The target is a phage baseplate plug family protein from Succinivibrio sp.

Target sequence: MVELSLINTPNQEFNAILNDQNCTIQVRFLGDNAYFSLWVDDDPIVQNVIMLPKEKILLYQSNFSGNFFIVDSTSPADNQSKPNYEELETRFKLYYLTDEEMQEIETD

Starting nanobody, numbered sequentially along its chain: QVQLVESGGGLVQAGGSLRLSCAASGITSTILTMGWYRQAPGKERELVAGIDVRVGIAYYADSVKGRFTISRDNAKNTVYLQMNSLKPEDTAVYYCAARDIGSNRYTYWGQGTQVTVSS

Modelled complex:
């Protein structure tokens, strides 16, 4: 699995190649919530999906390979905080998992 | 398959110290957190300490802050719990646990090691 480096800003957009997919990722705060958007090349996969630490970010099936999690690295599994932009560089970590890695964790 | 094996439990007098070890095997790249839980007879299992295995940030239950220290040897896939200033209330079975990134609970558990603190 791959960590995607975030910076401490309320709005950011960056590119990453994830399992041979040329991704554009946006992380944007509206009020107290973080929202995730993903494109592969010119094609939108999702737009403005809320980033919650307990859930995979891509909730619905698509032609995108893999999924994402936002993790509060300072808190136990049953007490995760939602992200804030002041701590994106230190506390809140964004991860990409391949479909194979997603299958590994779904056997819970 | 992930397997967790605790060691280092035993009998100790109040005010004493013990160091627990948790040896992990079959660790996958999706494991983010390892930690320690304890359960006294007739009580709920409770969090003692946890550590993020990628960033190394530790967190503690209020009842053990300042007395217990969790650490990890990255090379050995081993997590330690240094328990100082032990009290009779610390008497419990101590379990090592690990969590996958996608779980809101600990998925993997050891068999436990008994810690008994005599007054």
């Amino acid at each position: 699995m791959v960590e995607l480096s975030l910076i401490n800003t309320p709005n950011q957009e960056f590119n990453a190649i994830l399992n041979d997919q040329n991704c554009t990722i946006q992380v944007r705060f509206l009020g107290d919530n973080a929202y995730f958007s993903l494109w592969v090349d010119d094609d939108p996969i999702v737009q403005n999906v809320i980033m919650l630490p307990k859930e995979k970010i891509l909730l619905y099936q698509s032609n995108f390979s893999g999924n994402f999690f936002i993790v509060d690295s300072t808190s136990p599994a049953d007490n995760q905080s939602k992200p804030n932009y002041e701590e994106l560089e230190t506390r809140f970590k964004l991860y990409y998992l391949t479909d194979e890695e997603m299958q590994e964790i779904e056997t819970d | 398959q992930v397997q967790l094996v605790e060691s280092g439990g035993g009998l100790v007098q109040a005010g004493g110290s013990l160091r627990l070890s948790c040896a992990a095997s079959g660790i996958t790249s999706t494991i983010l957190t390892m930690g320690w839980y304890r359960q006294a007879p007739g009580k709920e299992r409770e969090l003692v300490a946890g550590i993020d295995v990628r960033v190394g940030i530790a967190y503690y239950a209020d009842s053990v802050k300042g007395r217990f220290t969790i650490s990890r040897d990255n090379a050995k896939n081993t997590v330690y719990l240094q328990m100082n200033s032990l009290k009779p209330e610390d008497t419990a079975v101590y379990y090592c646990a690990a969590r996958d990134i996608g779980s809101n609970r600990y998925t993997y558990w050891g068999q436990g090691t008994q810690v008994t603190v005599s007054s």

All structures and binding outcomes here are computed, and none is measured.

## Trial 1: Positions 54, 100 and 101

The starting binder, our first baseline, has no reliable pose from which to read contacts. In p.Arg54Ser + p.Asp100Glu + p.Ile101Gln, its CDR2 loop loses a charge, while CDR3 lengthens an acid and trades a hydrophobe for an amide. Predicted affinity declines. The variant also lacks a reliable pose, leaving the cause unclear.

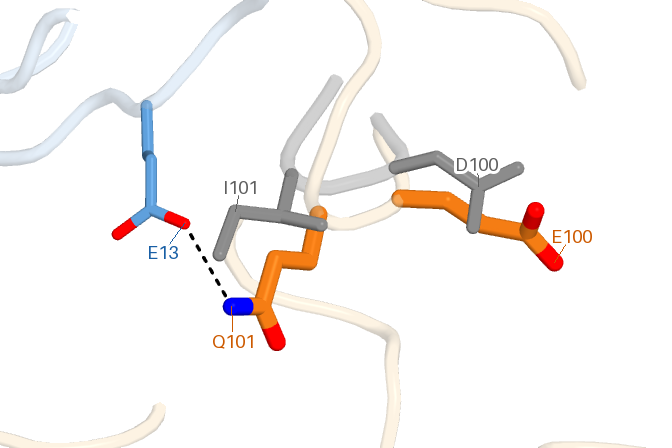
Mutations p.Asp100Glu + p.Ile101Gln appear near target Glu13, with the old binder overlaid on the new pose (old side chains gray, new orange, target blue). Only one of the repeated predictions is pictured each time, with dashes for its possible hydrogen bonds; the discussion ignores those that don't recur across predictions.

## Trial 2: Positions 52 and 107

The pair p.Asp52Asn + p.Thr107Glu removes a negative charge from CDR2 and adds one to CDR3. With both in place, the binder is expected to bind worse. No dependable contacts explain why.

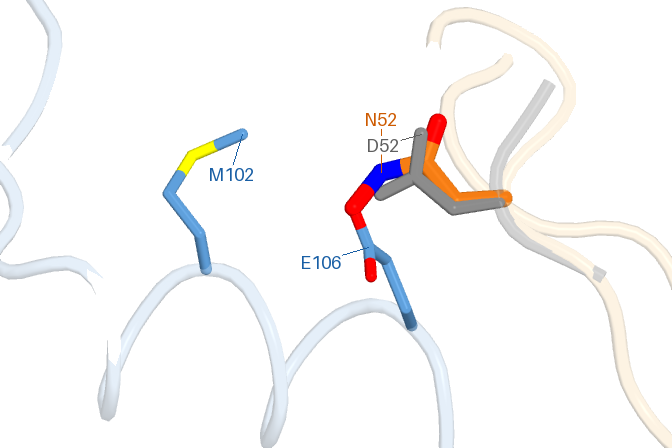
Mutation p.Asp52Asn appears with target Met102 and Glu106, the old binder overlaid on the new pose.

## Trial 3: Position 32

In CDR1, p.Leu32Ala trims a leucine with no known partner to a methyl group. After this change, affinity is predicted to decrease. Lost hydrophobic surface may matter, but the pose remains uncertain.

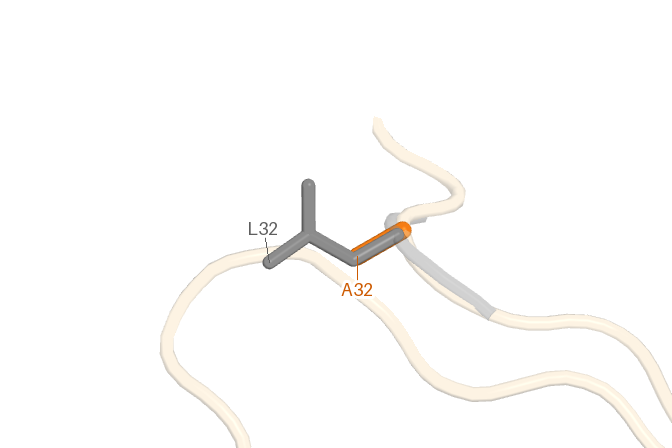
Mutation p.Leu32Ala is shown with the old binder overlaid on the new pose and no target residue nearby.

## Trial 4: Positions 52, 57 and 99

Still on the starting sequence, p.Asp52Glu + p.Ile57Val + p.Arg99Val lengthens an acid and shortens a hydrophobe in CDR2, and removes a bulky cation from CDR3. The combination strengthens predicted binding and becomes the baseline.

A defined pose emerges, with binder Glu52 against target Ser73, Val57 against target Thr74 and Val99 against target Ala77. Compact valines may let this target loop approach closely, though no single mutation can be credited.

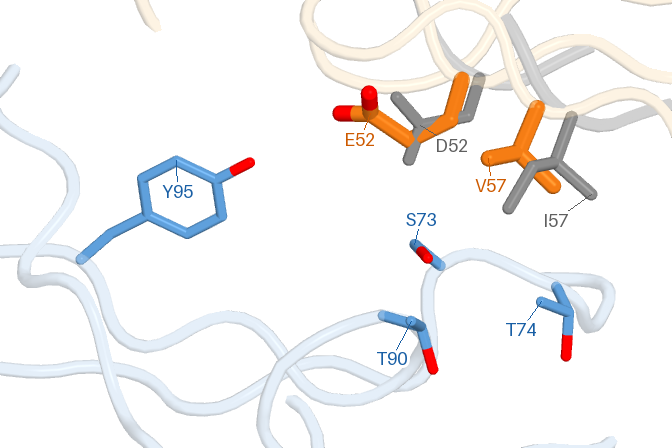
Mutations p.Asp52Glu + p.Ile57Val appear with target Ser73, Thr74 and Tyr95.

## Trial 5: Positions 54, 57 and 104

Next comes p.Arg54Leu + p.Val57Thr + p.Asn104Leu. Binder Arg54 rests on target Met1 and Tyr95, Val57 touches target Thr74, and Asn104 shares a backbone hydrogen bond with target Asp108. In modelled binding, the variant falls far short of the baseline. The pose becomes uncertain, perhaps because several contact points change together.

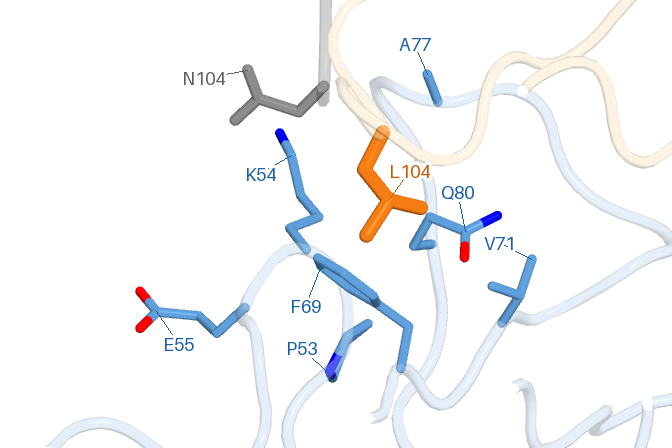
Mutation p.Asn104Leu appears with target residues including Lys54 and Ala77.

## Trial 6: Position 52

Mutation p.Glu52Asp restores the shorter acid where the binder meets target Ser73. If you make this change, predicted binding goes up, so it is kept.

Binder Asp52 still contacts target Ser73, and binder Val55 now joins it. Removing a methylene probably lets CDR2 settle closer. The gain in trial 4 therefore seems to come from one or both valines.

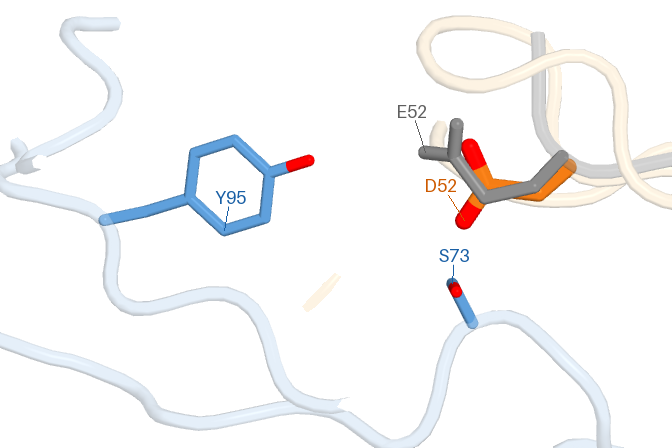
Mutation p.Glu52Asp appears with target Ser73 and Tyr95.

## Trial 7: Position 54

Mutation p.Arg54Pro replaces an arginine that lies against target Met1 and Tyr95 and hydrogen-bonds to the Met1 backbone. Computed affinity drops sharply, and no reliable pose remains. Proline has neither arginine's reach nor its hydrogen-bond donors, and may also distort CDR2.

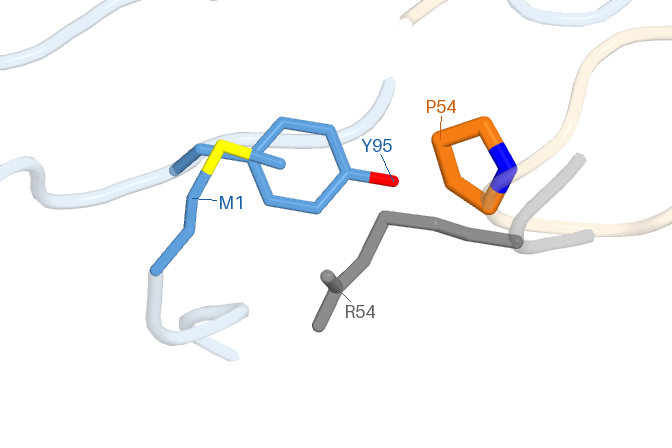
Variant p.Arg54Pro is overlaid on the earlier pose beside target Met1 and Tyr95.

## Trial 8: Positions 29 and 52

The pair p.Ser29Thr + p.Asp52Pro alters a CDR1 serine hydrogen-bonded to target Glu101 and the aspartate touching target Ser73. With these in place, the binder is expected to bind much worse. It can no longer be placed reliably. Threonine retains a hydroxyl, so proline's backbone constraint is the likelier cause, though unproven.

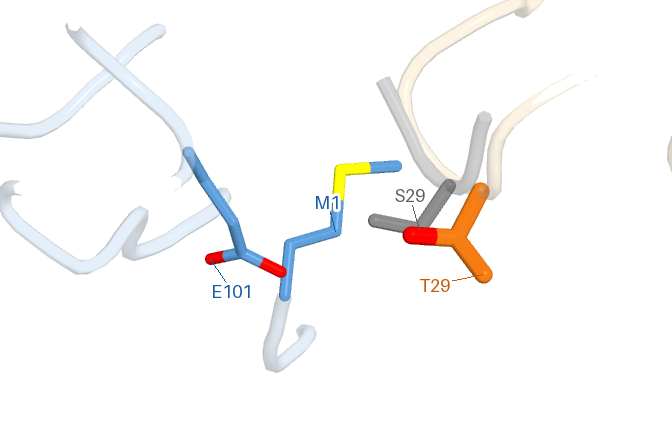
Mutation p.Ser29Thr appears with target Met1 and Glu101.

## Trial 9: Positions 54 and 59

In p.Arg54Lys + p.Tyr59Glu, the arginine on target Met1 and Tyr95 changes along with a CDR2 tyrosine covering target Ser75 and Pro76. Affinity is then predicted to fall steeply, and the pose is lost. Lysine keeps the charge without the flat guanidinium group, while glutamate gives up the ring; either loss could be responsible.

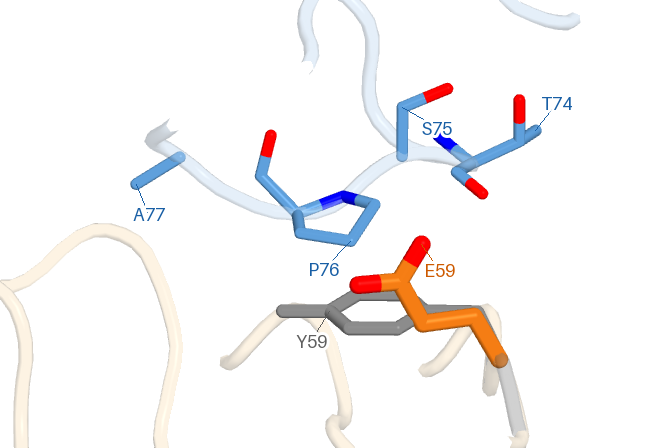
Mutation p.Tyr59Glu is overlaid on the earlier pose near target Ser75 and Pro76.

## Trial 10: Position 52

Mutation p.Asp52Val replaces the acid beside target Ser73 with a branched hydrophobe. It greatly weakens predicted binding and leaves no trustworthy pose. The site seems to prefer a short polar group, possibly to support the shape of CDR2.

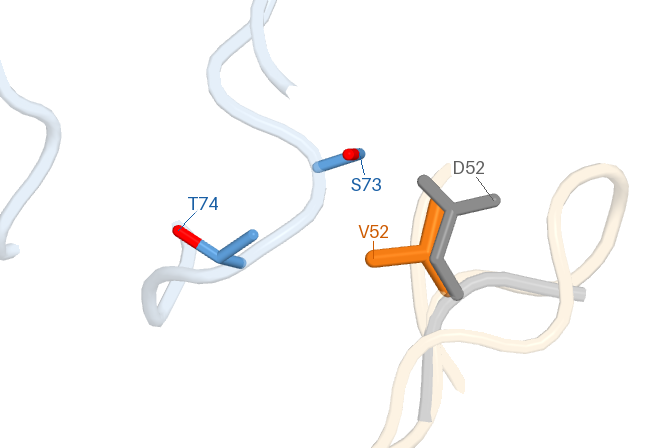
Variant p.Asp52Val is overlaid on the earlier pose beside target Ser73 and Thr74.

## Trial 11: Positions 52 and 59

The pair p.Asp52Glu + p.Tyr59Ala lengthens the acid at target Ser73 and removes the ring over target Ser75 and Pro76. The variant's modelled binding trails the baseline by a wide margin, with no settled pose. Binder Glu52 allows a defined pose in trial 4, so suspicion falls mainly on the missing ring.

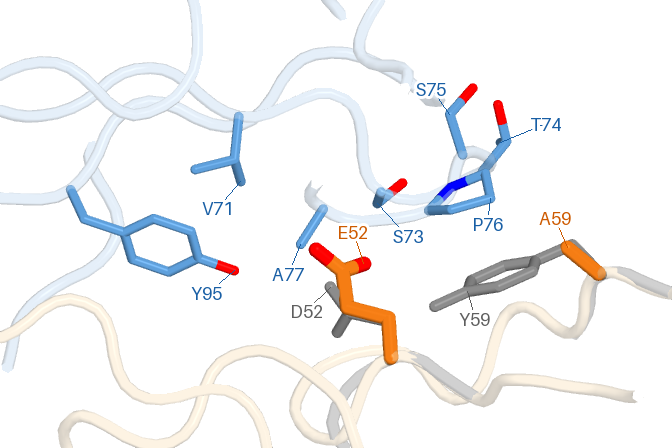
Variant p.Asp52Glu + p.Tyr59Ala is overlaid on the earlier pose along target Ser73 to Ala77.

## Trial 12: Positions 28 and 100

Consider p.Thr28His + p.Asp100Asn. Binder Thr28 only grazes target Glu104, while Asp100 touches target Ile105 and shares a backbone hydrogen bond with target Lys54. Make both changes and predicted binding rises, giving a new baseline.

Binder His28 now rests against target Glu104, and Asn100 preserves the aspartate's contacts. The larger histidine may fill a gap, and shedding a negative charge may suit the target's acidic C-terminal region. This trial cannot separate the two effects.

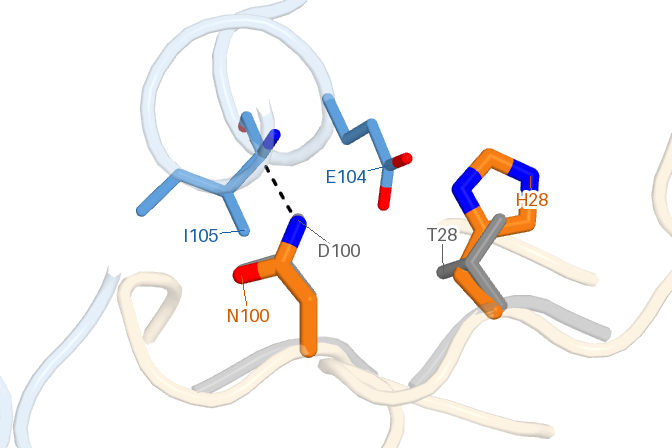
Mutations p.Thr28His + p.Asp100Asn appear with target Glu104 and Ile105.

## Trial 13: Positions 100 and 104

In CDR3, p.Asn100Gly + p.Asn104Asp removes the side chain on target Ile105 and charges one that skims target Lys54, Ala77 and Asp78. Computed affinity sinks far below the baseline.

Binder Gly100 keeps the backbone bond to target Lys54 but loses target Ile105, and Asp104 only brushes target Ala77. Binder Ile101 also leaves target Met1. A looser loop or repulsion from target Asp78 could contribute.

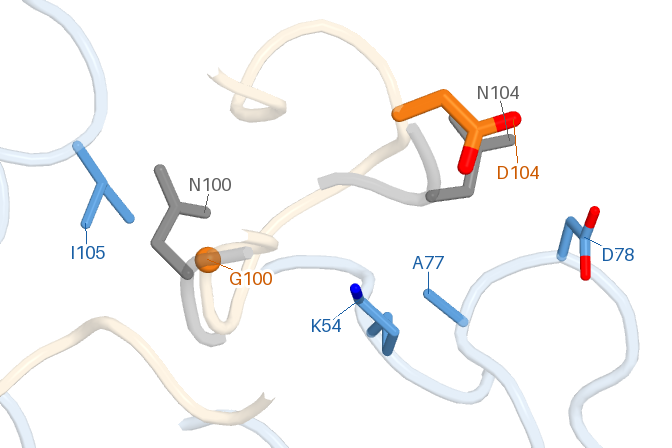
Mutations p.Asn100Gly + p.Asn104Asp appear with target Lys54, Asp78 and Ile105.

## Trial 14: Positions 32 and 59

The pair p.Leu32Ile + p.Tyr59Phe reshapes a leucine touching target Val71 and Tyr95 and removes the hydroxyl from the ring on target Thr74, Ser75 and Pro76. With both in place, the binder is expected to bind better, and both carry forward.

Binder Ile32 retains only target Tyr95, while Phe59 keeps the tyrosine's partners. The hydroxyl appears dispensable, but these contacts do not explain the gain.

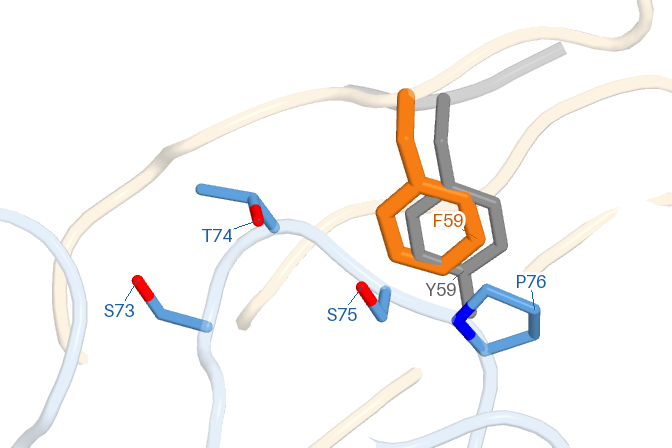
Mutation p.Tyr59Phe appears with target Thr74, Ser75 and Pro76.

## Trial 15: Position 101

Mutation p.Ile101Leu moves a methyl branch in a CDR3 residue nestled among target Met1, Phe69, Val71, Tyr95, Leu97 and Ile105. Following this swap, affinity is predicted to decrease.

Leucine keeps the backbone bond to target Lys54 and most of the packing, but misses target Val71. Binder Arg54 also loses its hydrogen bond to target Met1. This hydrophobic pocket apparently distinguishes shapes of equal size.

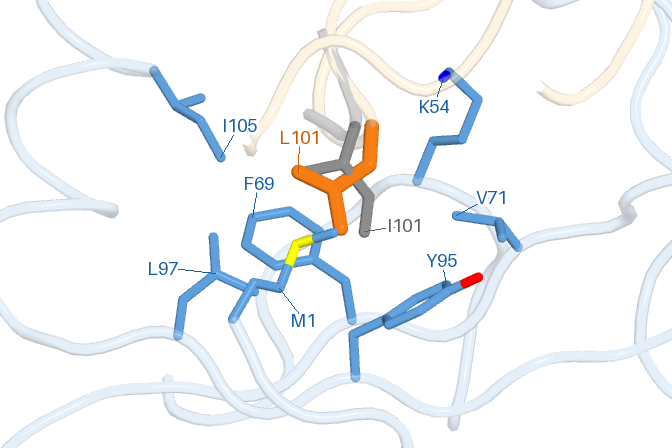
Mutation p.Ile101Leu appears among target Met1, Phe69, Val71 and Tyr95.

## Trial 16: Positions 32 and 59

In p.Ile32Phe + p.Phe59Leu, the residue on target Tyr95 gains a ring and the one on target Thr74 to Pro76 loses its own. The exchange severely weakens predicted binding, and the pose becomes unreliable. Crowding at the first site and reduced coverage at the second are both plausible.

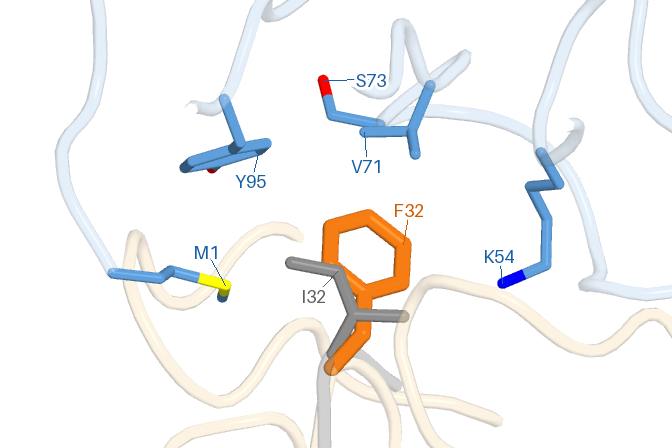
Mutation p.Ile32Phe appears with target Lys54, Val71 and Tyr95.

## Trial 17: Positions 59, 104 and 106

Now take p.Phe59Glu + p.Asn104Gln + p.Tyr106Leu. Binder Phe59 covers target Thr74 to Pro76, Asn104 bonds backbone to backbone with target Asp78, and Tyr106 touches target Ala77. In modelled binding, the variant greatly underperforms the baseline.

Binder Glu59 loses target Thr74, Gln104 merely rests on target Ala77 and Asp78, and Leu106 shifts to target Ile105. Hydrogen bonds vanish from binder Asn100 to target Asp108, and from binder Ile101 and Ser103 to target Lys54, suggesting that CDR3 is displaced.

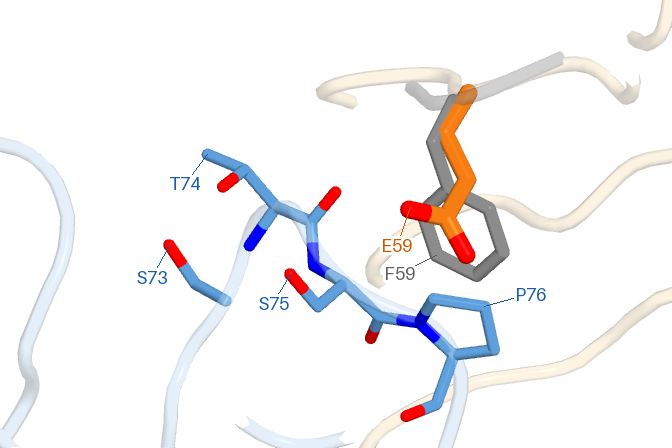
Mutation p.Phe59Glu appears with target Ser73 to Pro76.

## Trial 18: Position 32

Mutation p.Ile32Tyr puts a phenol ring where isoleucine meets target Tyr95. If you make it, predicted binding goes down sharply.

Tyrosine contacts target Lys54 and Val71 instead. Binder Ile101 loses its packing against target Ile105, as does binder Tyr108 against target Asp108. The ring probably crowds CDR3, in keeping with trial 16.

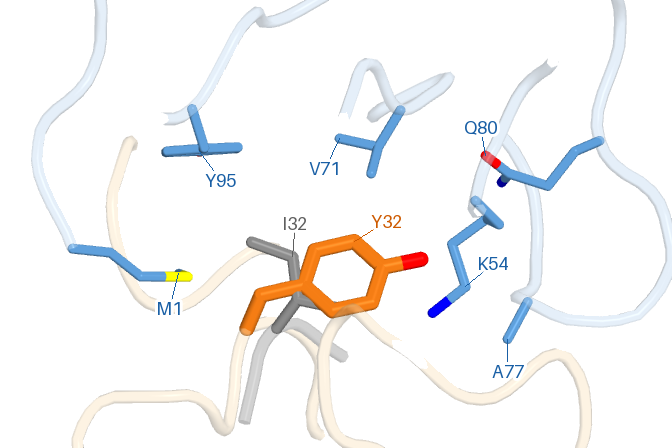
Mutation p.Ile32Tyr appears with target Lys54, Val71 and Tyr95.

## Trial 19: Position 104

Mutation p.Asn104Leu puts a similarly sized hydrophobe on the residue whose backbone pairs with target Asp78. Computed affinity declines steeply.

Leucine lies against target Ala77 and Asp78 without that bond. Binder Tyr106 gains target Ile105 and Glu106, but binder His28 and Val99 leave target Glu104 and Ala77, respectively, and Asn100 loses its bond to target Asp108. Asparagine may support a loop conformation that keeps these contacts aligned.

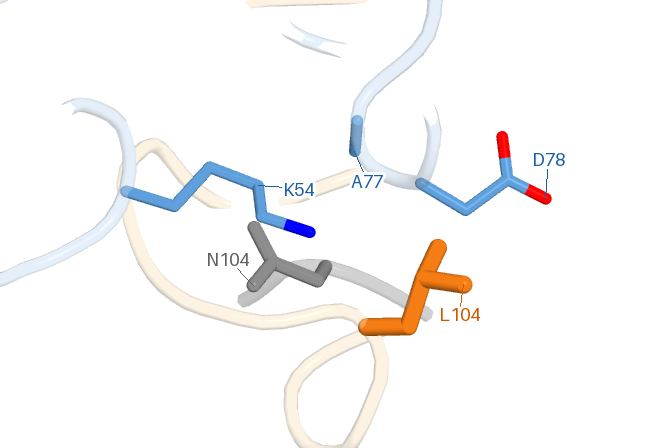
Mutation p.Asn104Leu appears with target Lys54, Ala77 and Asp78.

## The resulting design

The best design is the baseline from trial 14, predicted to bind far better than the start. It carries p.Thr28His + p.Leu32Ile + p.Ile57Val + p.Tyr59Phe + p.Arg99Val + p.Asp100Asn.

Final sequence: QVQLVESGGGLVQAGGSLRLSCAASGIHSTIITMGWYRQAPGKERELVAGIDVRVGVAFYADSVKGRFTISRDNAKNTVYLQMNSLKPEDTAVYYCAAVNIGSNRYTYWGQGTQVTVSS

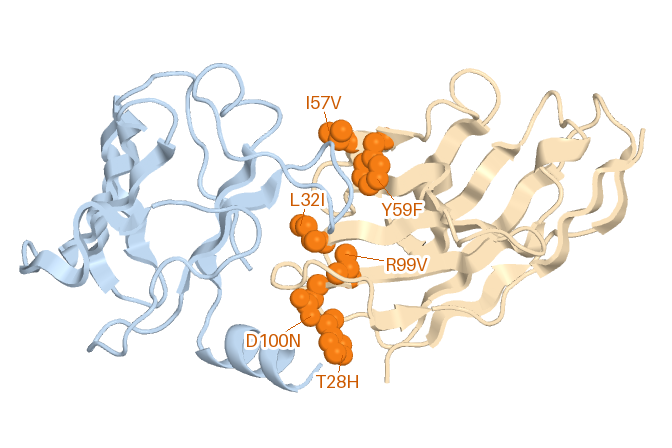
The final complex shows the target in pale blue, the binder in pale orange and the changed side chains as orange spheres.

The predictions favor a CDR3 that seats Ile101 in the target's hydrophobic pocket and makes backbone hydrogen bonds with target Lys54 and Asp78. Asparagine is preferred at binder positions 100 and 104. Along the target loop from Ser73 to Ala77, the favored binder offers a short acid at 52, compact valines at 57 and 99, and an aromatic ring at 59.

Binder Arg54 and a medium aliphatic residue at 32 cover target Tyr95, while binder His28, Ser29 and Thr30 meet the target helix bearing Glu101 and Glu104. Several of these preferences rest on combined mutations, and Thr30 is never varied.

Single mutations argue against proline at binder position 54, valine or glutamate at 52, alanine or tyrosine at 32, and leucine at 101 or 104. Added hydrophobicity is not enough: the predictions favor side chains that fit closely while preserving the loops' hydrogen bonds.